# A minibinder for a bacterial ArsR-type helix-turn-helix protein

A phenylalanine stands out at this site, in a short phenylalanine-proline-phenylalanine loop beside helices that mix hydrophobic and charged side chains. It belongs to the target, a bacterial HTH arsR-type domain-containing protein. All structures and effects on binding described here come from computer prediction, with no laboratory measurement behind them.

Target sequence: MLEYIITSKAKRSLIKLLLTNPDTEFYVREISRRTGEPLNAVRRELGYLEKAGLVRSRNAGNLRYYAVVKEFPFYQELKKIIYATIGLGDFLTDKLRQSDRIELAFIYGSIARDEETAKSDVDLFVVGDIDEDELHSLVSDAQKEVRREINYSLMSKDEFIERLKKGDSFVKRVMDERKLVLKGNPDVY

Starting binder, 66 residues: MTIEEFRERFNKLIDKEYPKYADVLKIARELMIELYERRGLKDIEKLVDEFRQALEKFDKALEARQ

Predicted complex (target, then binder):
Amino acid sequence: MLEYIITSKAKRSLIKLLLTNPDTEFYVREISRRTGEPLNAVRRELGYLEKAGLVRSRNAGNLRYYAVVKEFPFYQELKKIIYATIGLGDFLTDKLRQSDRIELAFIYGSIARDEETAKSDVDLFVVGDIDEDELHSLVSDAQKEVRREINYSLMSKDEFIERLKKGDSFVKRVMDERKLVLKGNPDVY
Amino acid sequence: MTIEEFRERFNKLIDKEYPKYADVLKIARELMIELYERRGLKDIEKLVDEFRQALEKFDKALEARQ
Repeated sequence: MLEYIITSKAKRSLIKLLLTNPDTEFYVREISRRTGEPLNAVRRELGYLEKAGLVRSRNAGNLRYYAVVKEFPFYQELKKIIYATIGLGDFLTDKLRQSDRIELAFIYGSIARDEETAKSDVDLFVVGDIDEDELHSLVSDAQKEVRREINYSLMSKDEFIERLKKGDSFVKRVMDERKLVLKGNPDVY
Repeated sequence: MTIEEFRERFNKLIDKEYPKYADVLKIARELMIELYERRGLKDIEKLVDEFRQALEKFDKALEARQ
């Protein structure tokens, strides 16, 4: 009856941390602190991920540092899956997807273009009639979890369609750029 | 593609074609299945297609290196 292979919690947490911070090297204790996973589990899972080629390491003094390998064969596809599920924290994406009041949500900007640095913000685009105070609260919680500023744009479906028709420069640019989709399908507009 | 067809192909990929990447591919499979089952096919259709294309790209890349 186990239709799903039980995946190590530590492995998911490591991949989330490393793939959402691709320009950062982490030493093992820092990864343990950031993920909340035990040191021995972190060491074991990093070993498996390094053997698979997703991460690489280097020694500096008594510490071993790990970083994701952007050249990994399906790095981009894995990044899309991570952001569609757990990359903005444990709750934000689920709440966006569960809301009947949101039709479209995606990440754009430097993270979607694979140009992010440790200081890059998350640029979030939301189409729907969700209460803005509710969205602000969800985003604020996610910012604390992911340790990045999340800048969001919120507009109703009617406003979004109107701006598309008028060729609004901001909306047109965002819709022409790369996206990491969280909910809906941007290609149907 | 049914979820059983996806699971079958993905398990073959993990166990027989790309065992080197098994630890990462199992996570991707779990996350894709969760997206499919919990959030409906519409929410994951584009991701499923892109993942399928990525698998094809890896197949080609591995063939070219032989």

The phenylalanine is the target's F74, initially contacted by binder Y21, L25 and F58. The binder's second and third helices supply most of the interface. Each candidate adds mutations to the best design so far and is compared with it.

## Helix 2 and its neighbors

Is the combination of D23A, L31M and A54S likely to enhance binding, harm it or make no difference?

It is predicted to harm it severely. The model cannot place this candidate reliably, and the starting design stays. Alanine gives up binder D23's salt bridge with target K11, while the other mutations alter side chains resting on target I81 and E77. Any of the three could be responsible.

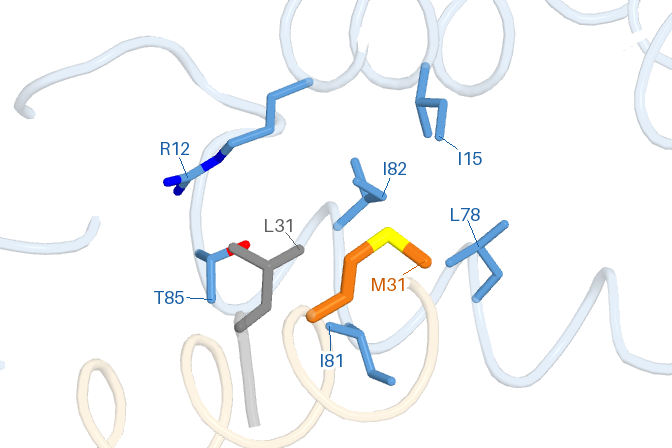
L31M overlaid on the earlier pose near target R12, I15 and I81, with the old side chain gray, the new one orange and target residues blue. Only one of the repeated predictions is pictured each time, with dashes for its possible hydrogen bonds; the discussion ignores those that don't recur across predictions.

What would you expect from D23L, L31V and E50Q?

Expect much weaker binding, with no dependable docking arrangement. The mutations are dropped. Two acidic binder residues become neutral, removing the charges that pair position 23 with target K11 and position 50 with target K80. Losing both pairs may matter, though the valine beside target I81 could also contribute.

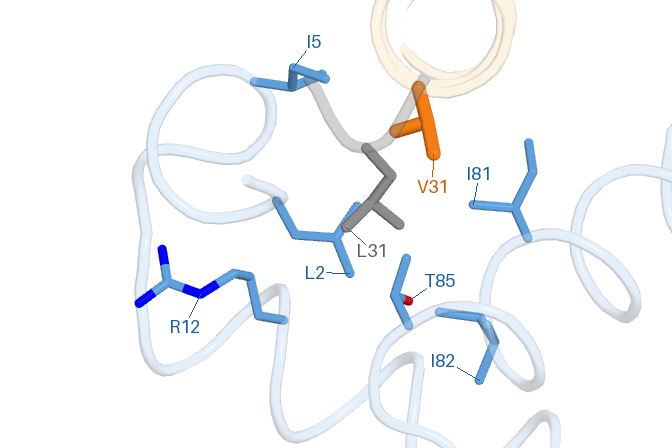
L31V with target R12, I81, I82 and T85.

Are K12R, D23P and I27V likely to strengthen binding?

Yes, the prediction improves, and all three are carried forward. Binder P23 gives up the salt bridge with target K11 but rests against both Y48 and A52. Proline often suits the beginning of a helix, and its ring offers a compact nonpolar surface. Binder V27 keeps the contacts with target K11 and I15 and adds R12, while binder position 12 makes no lasting contact before or after. The binder also shifts, losing the salt bridge from its R39 to target D94, so credit is hard to assign.

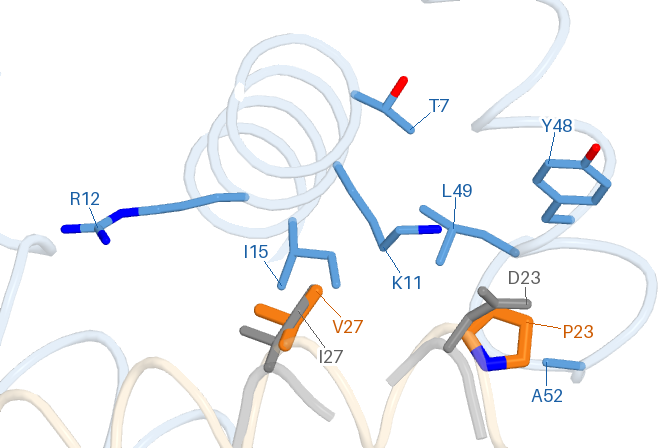
I27V and D23P with target K11, R12, I15, Y48 and A52.

## Around the aromatic loop

What is the expected affinity change for K20L, Y21R and F58A?

A large predicted decrease, so the candidate is set aside. Binder K20 only grazes the target, but Y21 lies against target F72 and F74, and F58 against P73. No convincing complex emerges for the variant. Removing two rings that cover this nonpolar loop is a plausible cause.

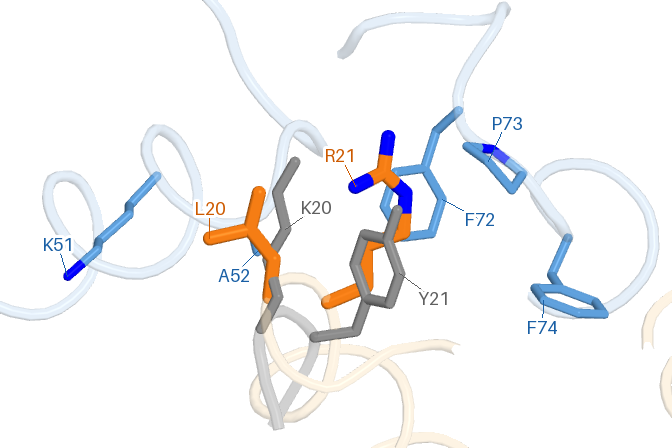
Y21R and K20L with target K51, A52, F72, P73 and F74.

Do D43A, F51L and F58H together help, hurt or leave binding unchanged?

They help in the model, and this becomes the best design so far. Binder F51 contacts target F74, E77 and I81, whereas leucine keeps only F74. Binder H58 preserves a ring against target P73, and A43 now brushes target D90. Elsewhere, binder L47 gains contact with target K80 and binder R38 hydrogen-bonds to the backbone of target T85, although binder K46 approaches the like-charged target R97. A smaller side chain at 51 may let helix 3 settle better, but it is not tested alone.

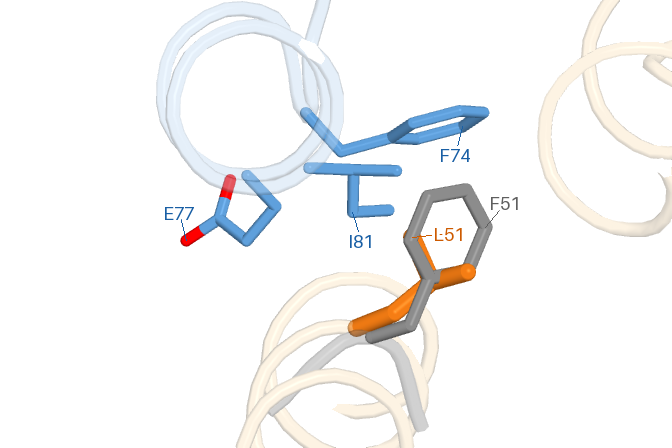
F51L with target F74, E77 and I81, the old binder overlaid on the new pose.

## Along helix 2

What should happen if L31S and M32L are introduced?

Expect stronger binding, and both mutations are kept. Binder L31 packs against target R12, K16, I81 and T85, while serine only skims R12, I81, I82 and T85. Binder position 32 stays on target I81. Binder E34 loses a salt bridge with target K16, and R38 loses its backbone hydrogen bond, but binder K46 is no longer close to target R97. The contacts do not readily explain the gain, though relief of crowding at 31 is one possibility.

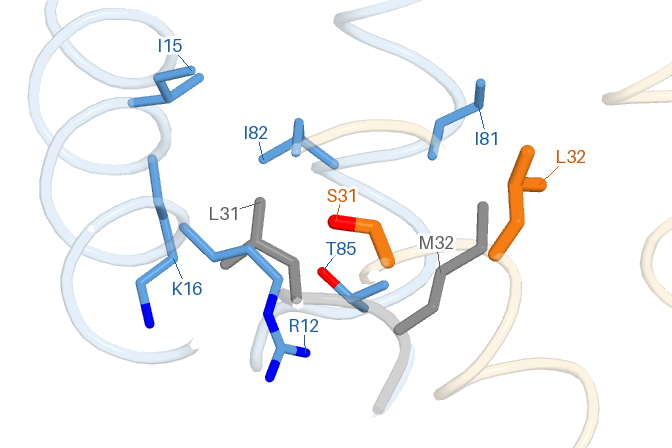
L31S and M32L with target R12, K16, I81, I82 and T85.

Is pairing Y21W with P23V likely to tighten binding?

No, it probably weakens it, and neither is retained. In the loop just before binder helix 2, tryptophan adds target P73 to tyrosine's contacts with F72 and F74. Valine at 23 keeps target Y48 but loses A52. The larger ring may fit less well, or the helix may miss proline's rigid shape.

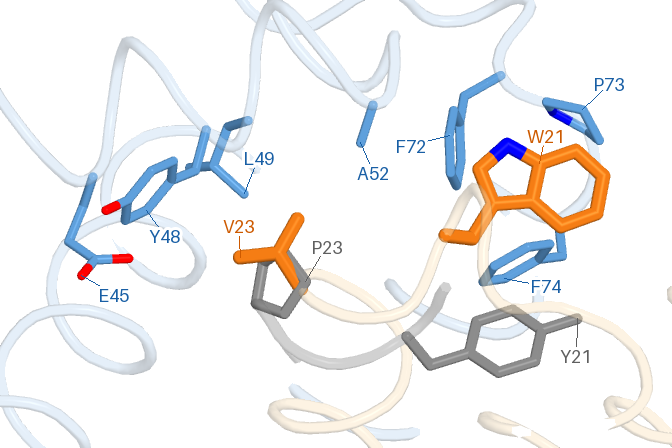
Y21W and P23V with target Y48, A52, F72, P73 and F74.

## Charged partners and the nonpolar center

How is affinity expected to change with E34R, E50K and L51D?

It is predicted to fall sharply, leaving no credible pose, and the candidate is discarded. Binder E34 and E50 form salt bridges with target R12 and K80, so reversing their charges would turn attraction into repulsion. L51D also puts an acid where leucine meets target F74. Each is chemically unfavorable, and their shares cannot be separated.

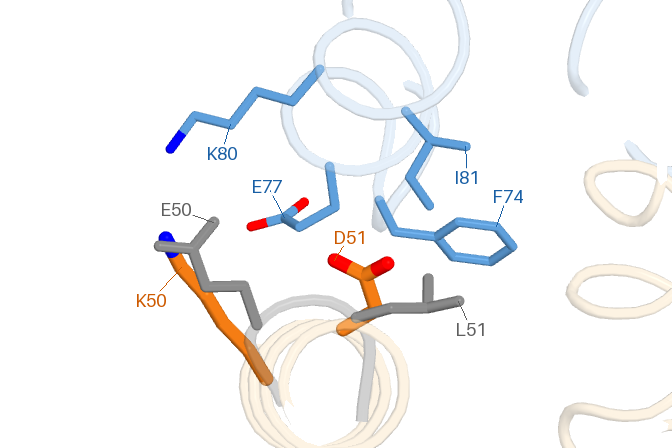
L51D and E50K overlaid on the earlier pose, with target F74, E77, K80 and I81.

Would you class S31M, L51F and L55A as enhancing, neutral or detrimental?

Detrimental, by prediction, so the best design so far stands. Methionine turns the light touch at binder position 31 into packing against target R12, K16, I81, I82 and T85. Binder positions 51 and 55 both still reach target F74, and binder Y18 gains contact with that ring as V24 loses it. Extra bulk at 31 and 51 may disturb the fit, or alanine may be too small at 55.

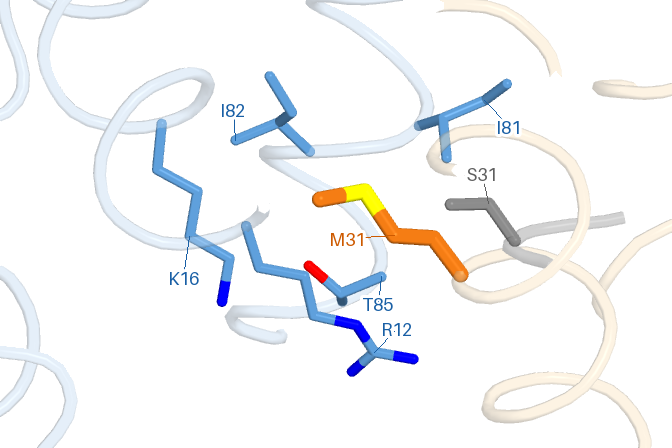
S31M with target R12, K16, I81, I82 and T85.

What would you expect of V24I, E30R and A54S?

Expect far weaker binding, and none is kept. Binder V24 nestles among target L54, F72, F74 and L78, and the larger isoleucine loses L78. Binder E30 rests on target S8, whereas arginine there sits near the like-charged target R12. Binder S54 gains a hydrogen bond to target E77, but binder P23 loses target A52, and binder L35 loses target A84 and T85. Crowding and repulsion may be unseating helix 2.

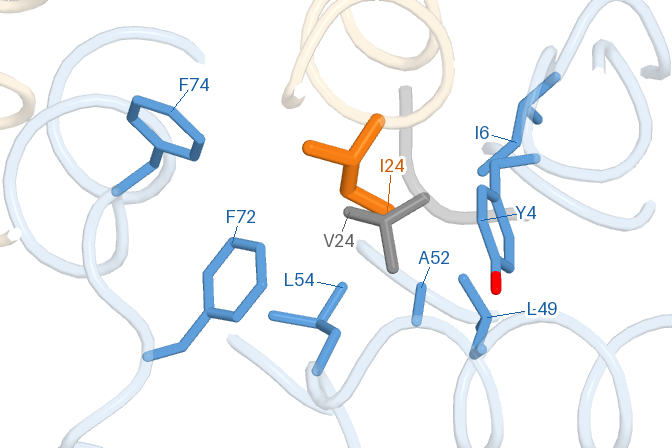
V24I with target L49, A52, L54, F72 and F74.

Are E30M, L51A and L55M likely to improve binding?

No, they are predicted to weaken it greatly and are left behind. The model finds no trustworthy placement. Both binder leucines lie on target F74, so shortening one and making the other more flexible could spoil that packing. Methionine at 30 also removes a polar, acidic group beside target S8.

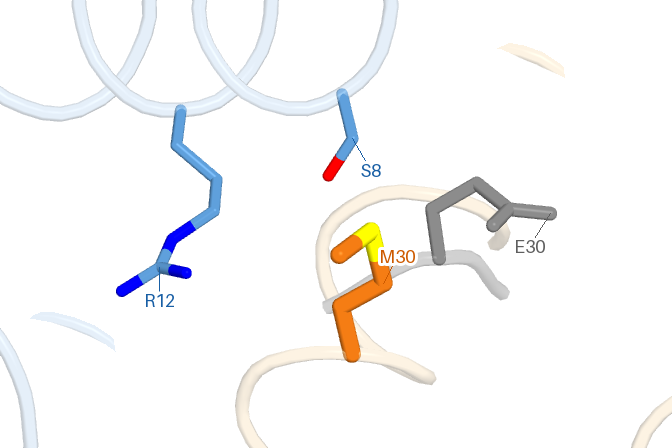
E30M with target S8 and R12.

## The edges of the interface

What affinity change is expected from Y21R, R38D and L47M?

A steep predicted drop, with the binder's position left uncertain, so nothing carries over. Binder R38 makes only glancing contact with target A84 and T85, while L47 packs against target K80 and I81. This is the second candidate with Y21R to fare badly, which suggests that target F72 and F74 favor an aromatic partner, although other mutations accompany it both times.

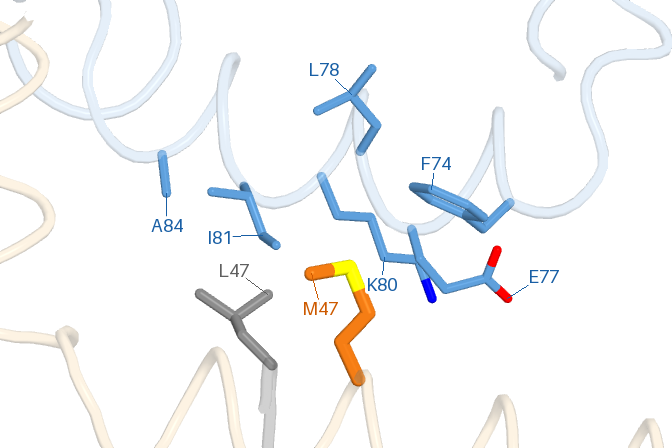
L47M overlaid on the earlier pose, with target E77, K80, I81 and A84.

Are P23Y and E50W together favorable, neutral or unfavorable?

Strongly unfavorable in the model, and both are dropped. Tyrosine at binder position 23 reaches target K11, E45, Y48 and L49 and hydrogen-bonds to E45, but leaves A52. Tryptophan at 50 lies against target K80 without glutamate's salt bridge, and binder V24 loses target F74. The added contacts apparently cannot make up for those lost.

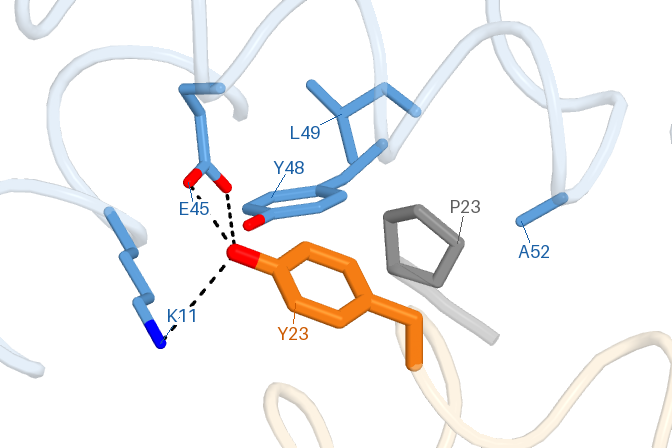
P23Y with target K11, E45, Y48, L49 and A52.

What would you expect if E50Y and H58V were applied?

Expect a large loss of binding, with no well-defined complex, and the candidate is not adopted. Tyrosine cannot replace the charge pairing of binder E50 with target K80, and valine removes the binder ring next to target P73. Every candidate that replaces E50 fares much worse, which points to that salt bridge, though none changes it alone.

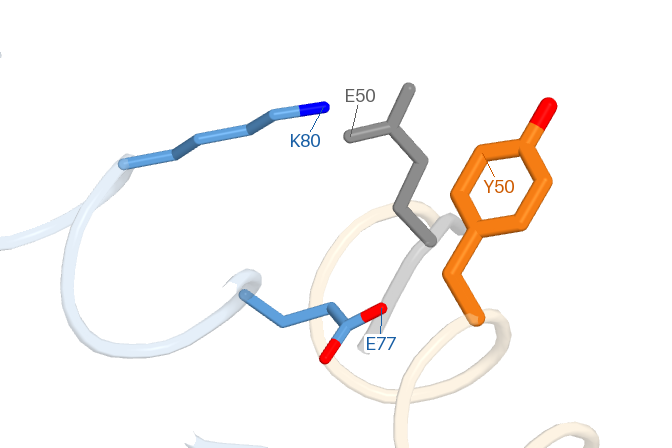
E50Y overlaid on the earlier pose, with target E77 and K80.

## The contact face of helix 2

Are L25K, E30R and S31I likely to strengthen binding?

No, binding is predicted to be much weaker, and the mutations are not kept. The model cannot settle on a pose, so the reasons are inferred. Lysine brings a charge to where binder L25 meets target F74, arginine at 30 may again repel target R12, and isoleucine refills the space around binder S31.

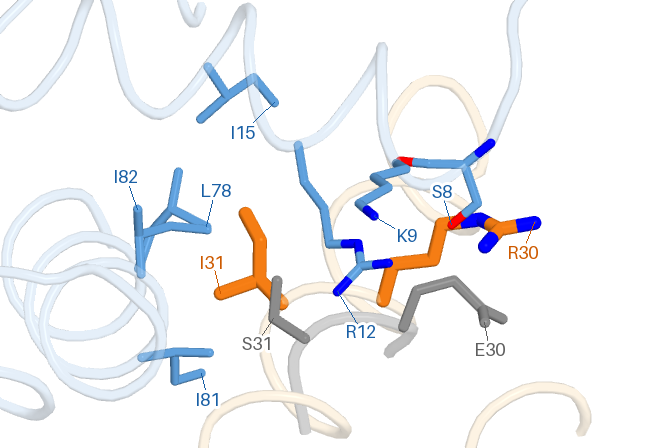
S31I and E30R overlaid on the earlier pose, with target S8, R12, I81 and I82.

What is the expected change in affinity for V24F and E34I?

A large computed decrease, so this pair is also set aside. Phenylalanine at binder position 24 contacts target F72, F74 and L78 but loses L54, and binder L25 and L51 both come away from target F74. Isoleucine at 34 touches target R12 but cannot form glutamate's salt bridge. As with V24I, the pocket may be too tight for a larger residue.

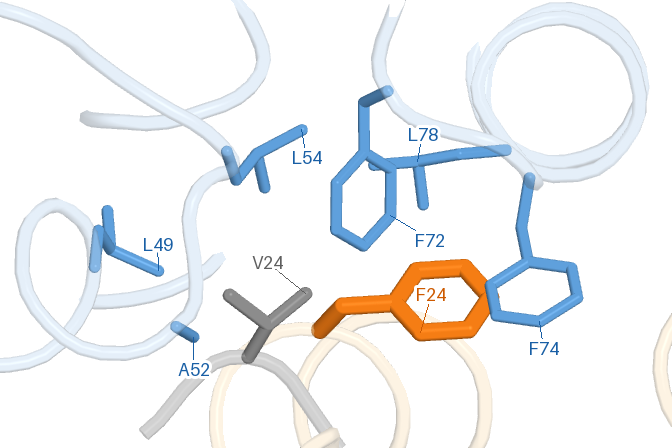
V24F with target L54, F72, F74 and L78.

## What this target favors

The best design overall is the candidate that adds L31S and M32L to K12R, D23P, I27V, D43A, F51L and F58H. It is predicted to bind far better than the starting design, with a confidently modelled interface.

Final sequence: MTIEEFRERFNRLIDKEYPKYAPVLKVARESLIELYERRGLKAIEKLVDELRQALEKHDKALEARQ

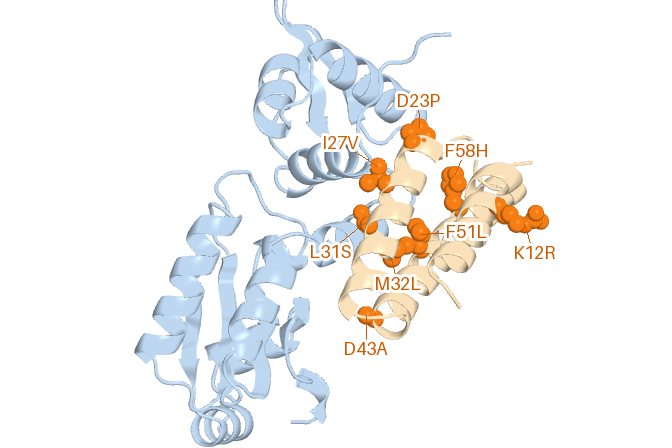
The whole final complex, with the target pale blue, the binder pale orange and side chains that differ from the start as orange spheres.

Because mutations come in groups, preferences at single positions are inferences. The predictions favor a close nonpolar fit around target F74, supplied by binder Y21, V24, L25, L51 and L55, with a ring at binder position 58 against target P73. Binder L32, L35 and L47 extend that surface over target I81, A84 and T85.

They also favor compact side chains along binder helix 2: proline at 23 against target Y48 and A52, valines at 24 and 27, and serine at 31. Binder glutamates at 34 and 50 pair with target R12 and K80, and another at 30 sits beside target S8.

The predictions discourage charges against the aromatic loop, positive residues facing target R12 or K80, and added bulk at binder positions 23, 24 and 31. On this surface, a side chain that touches more of the target does not necessarily improve predicted binding.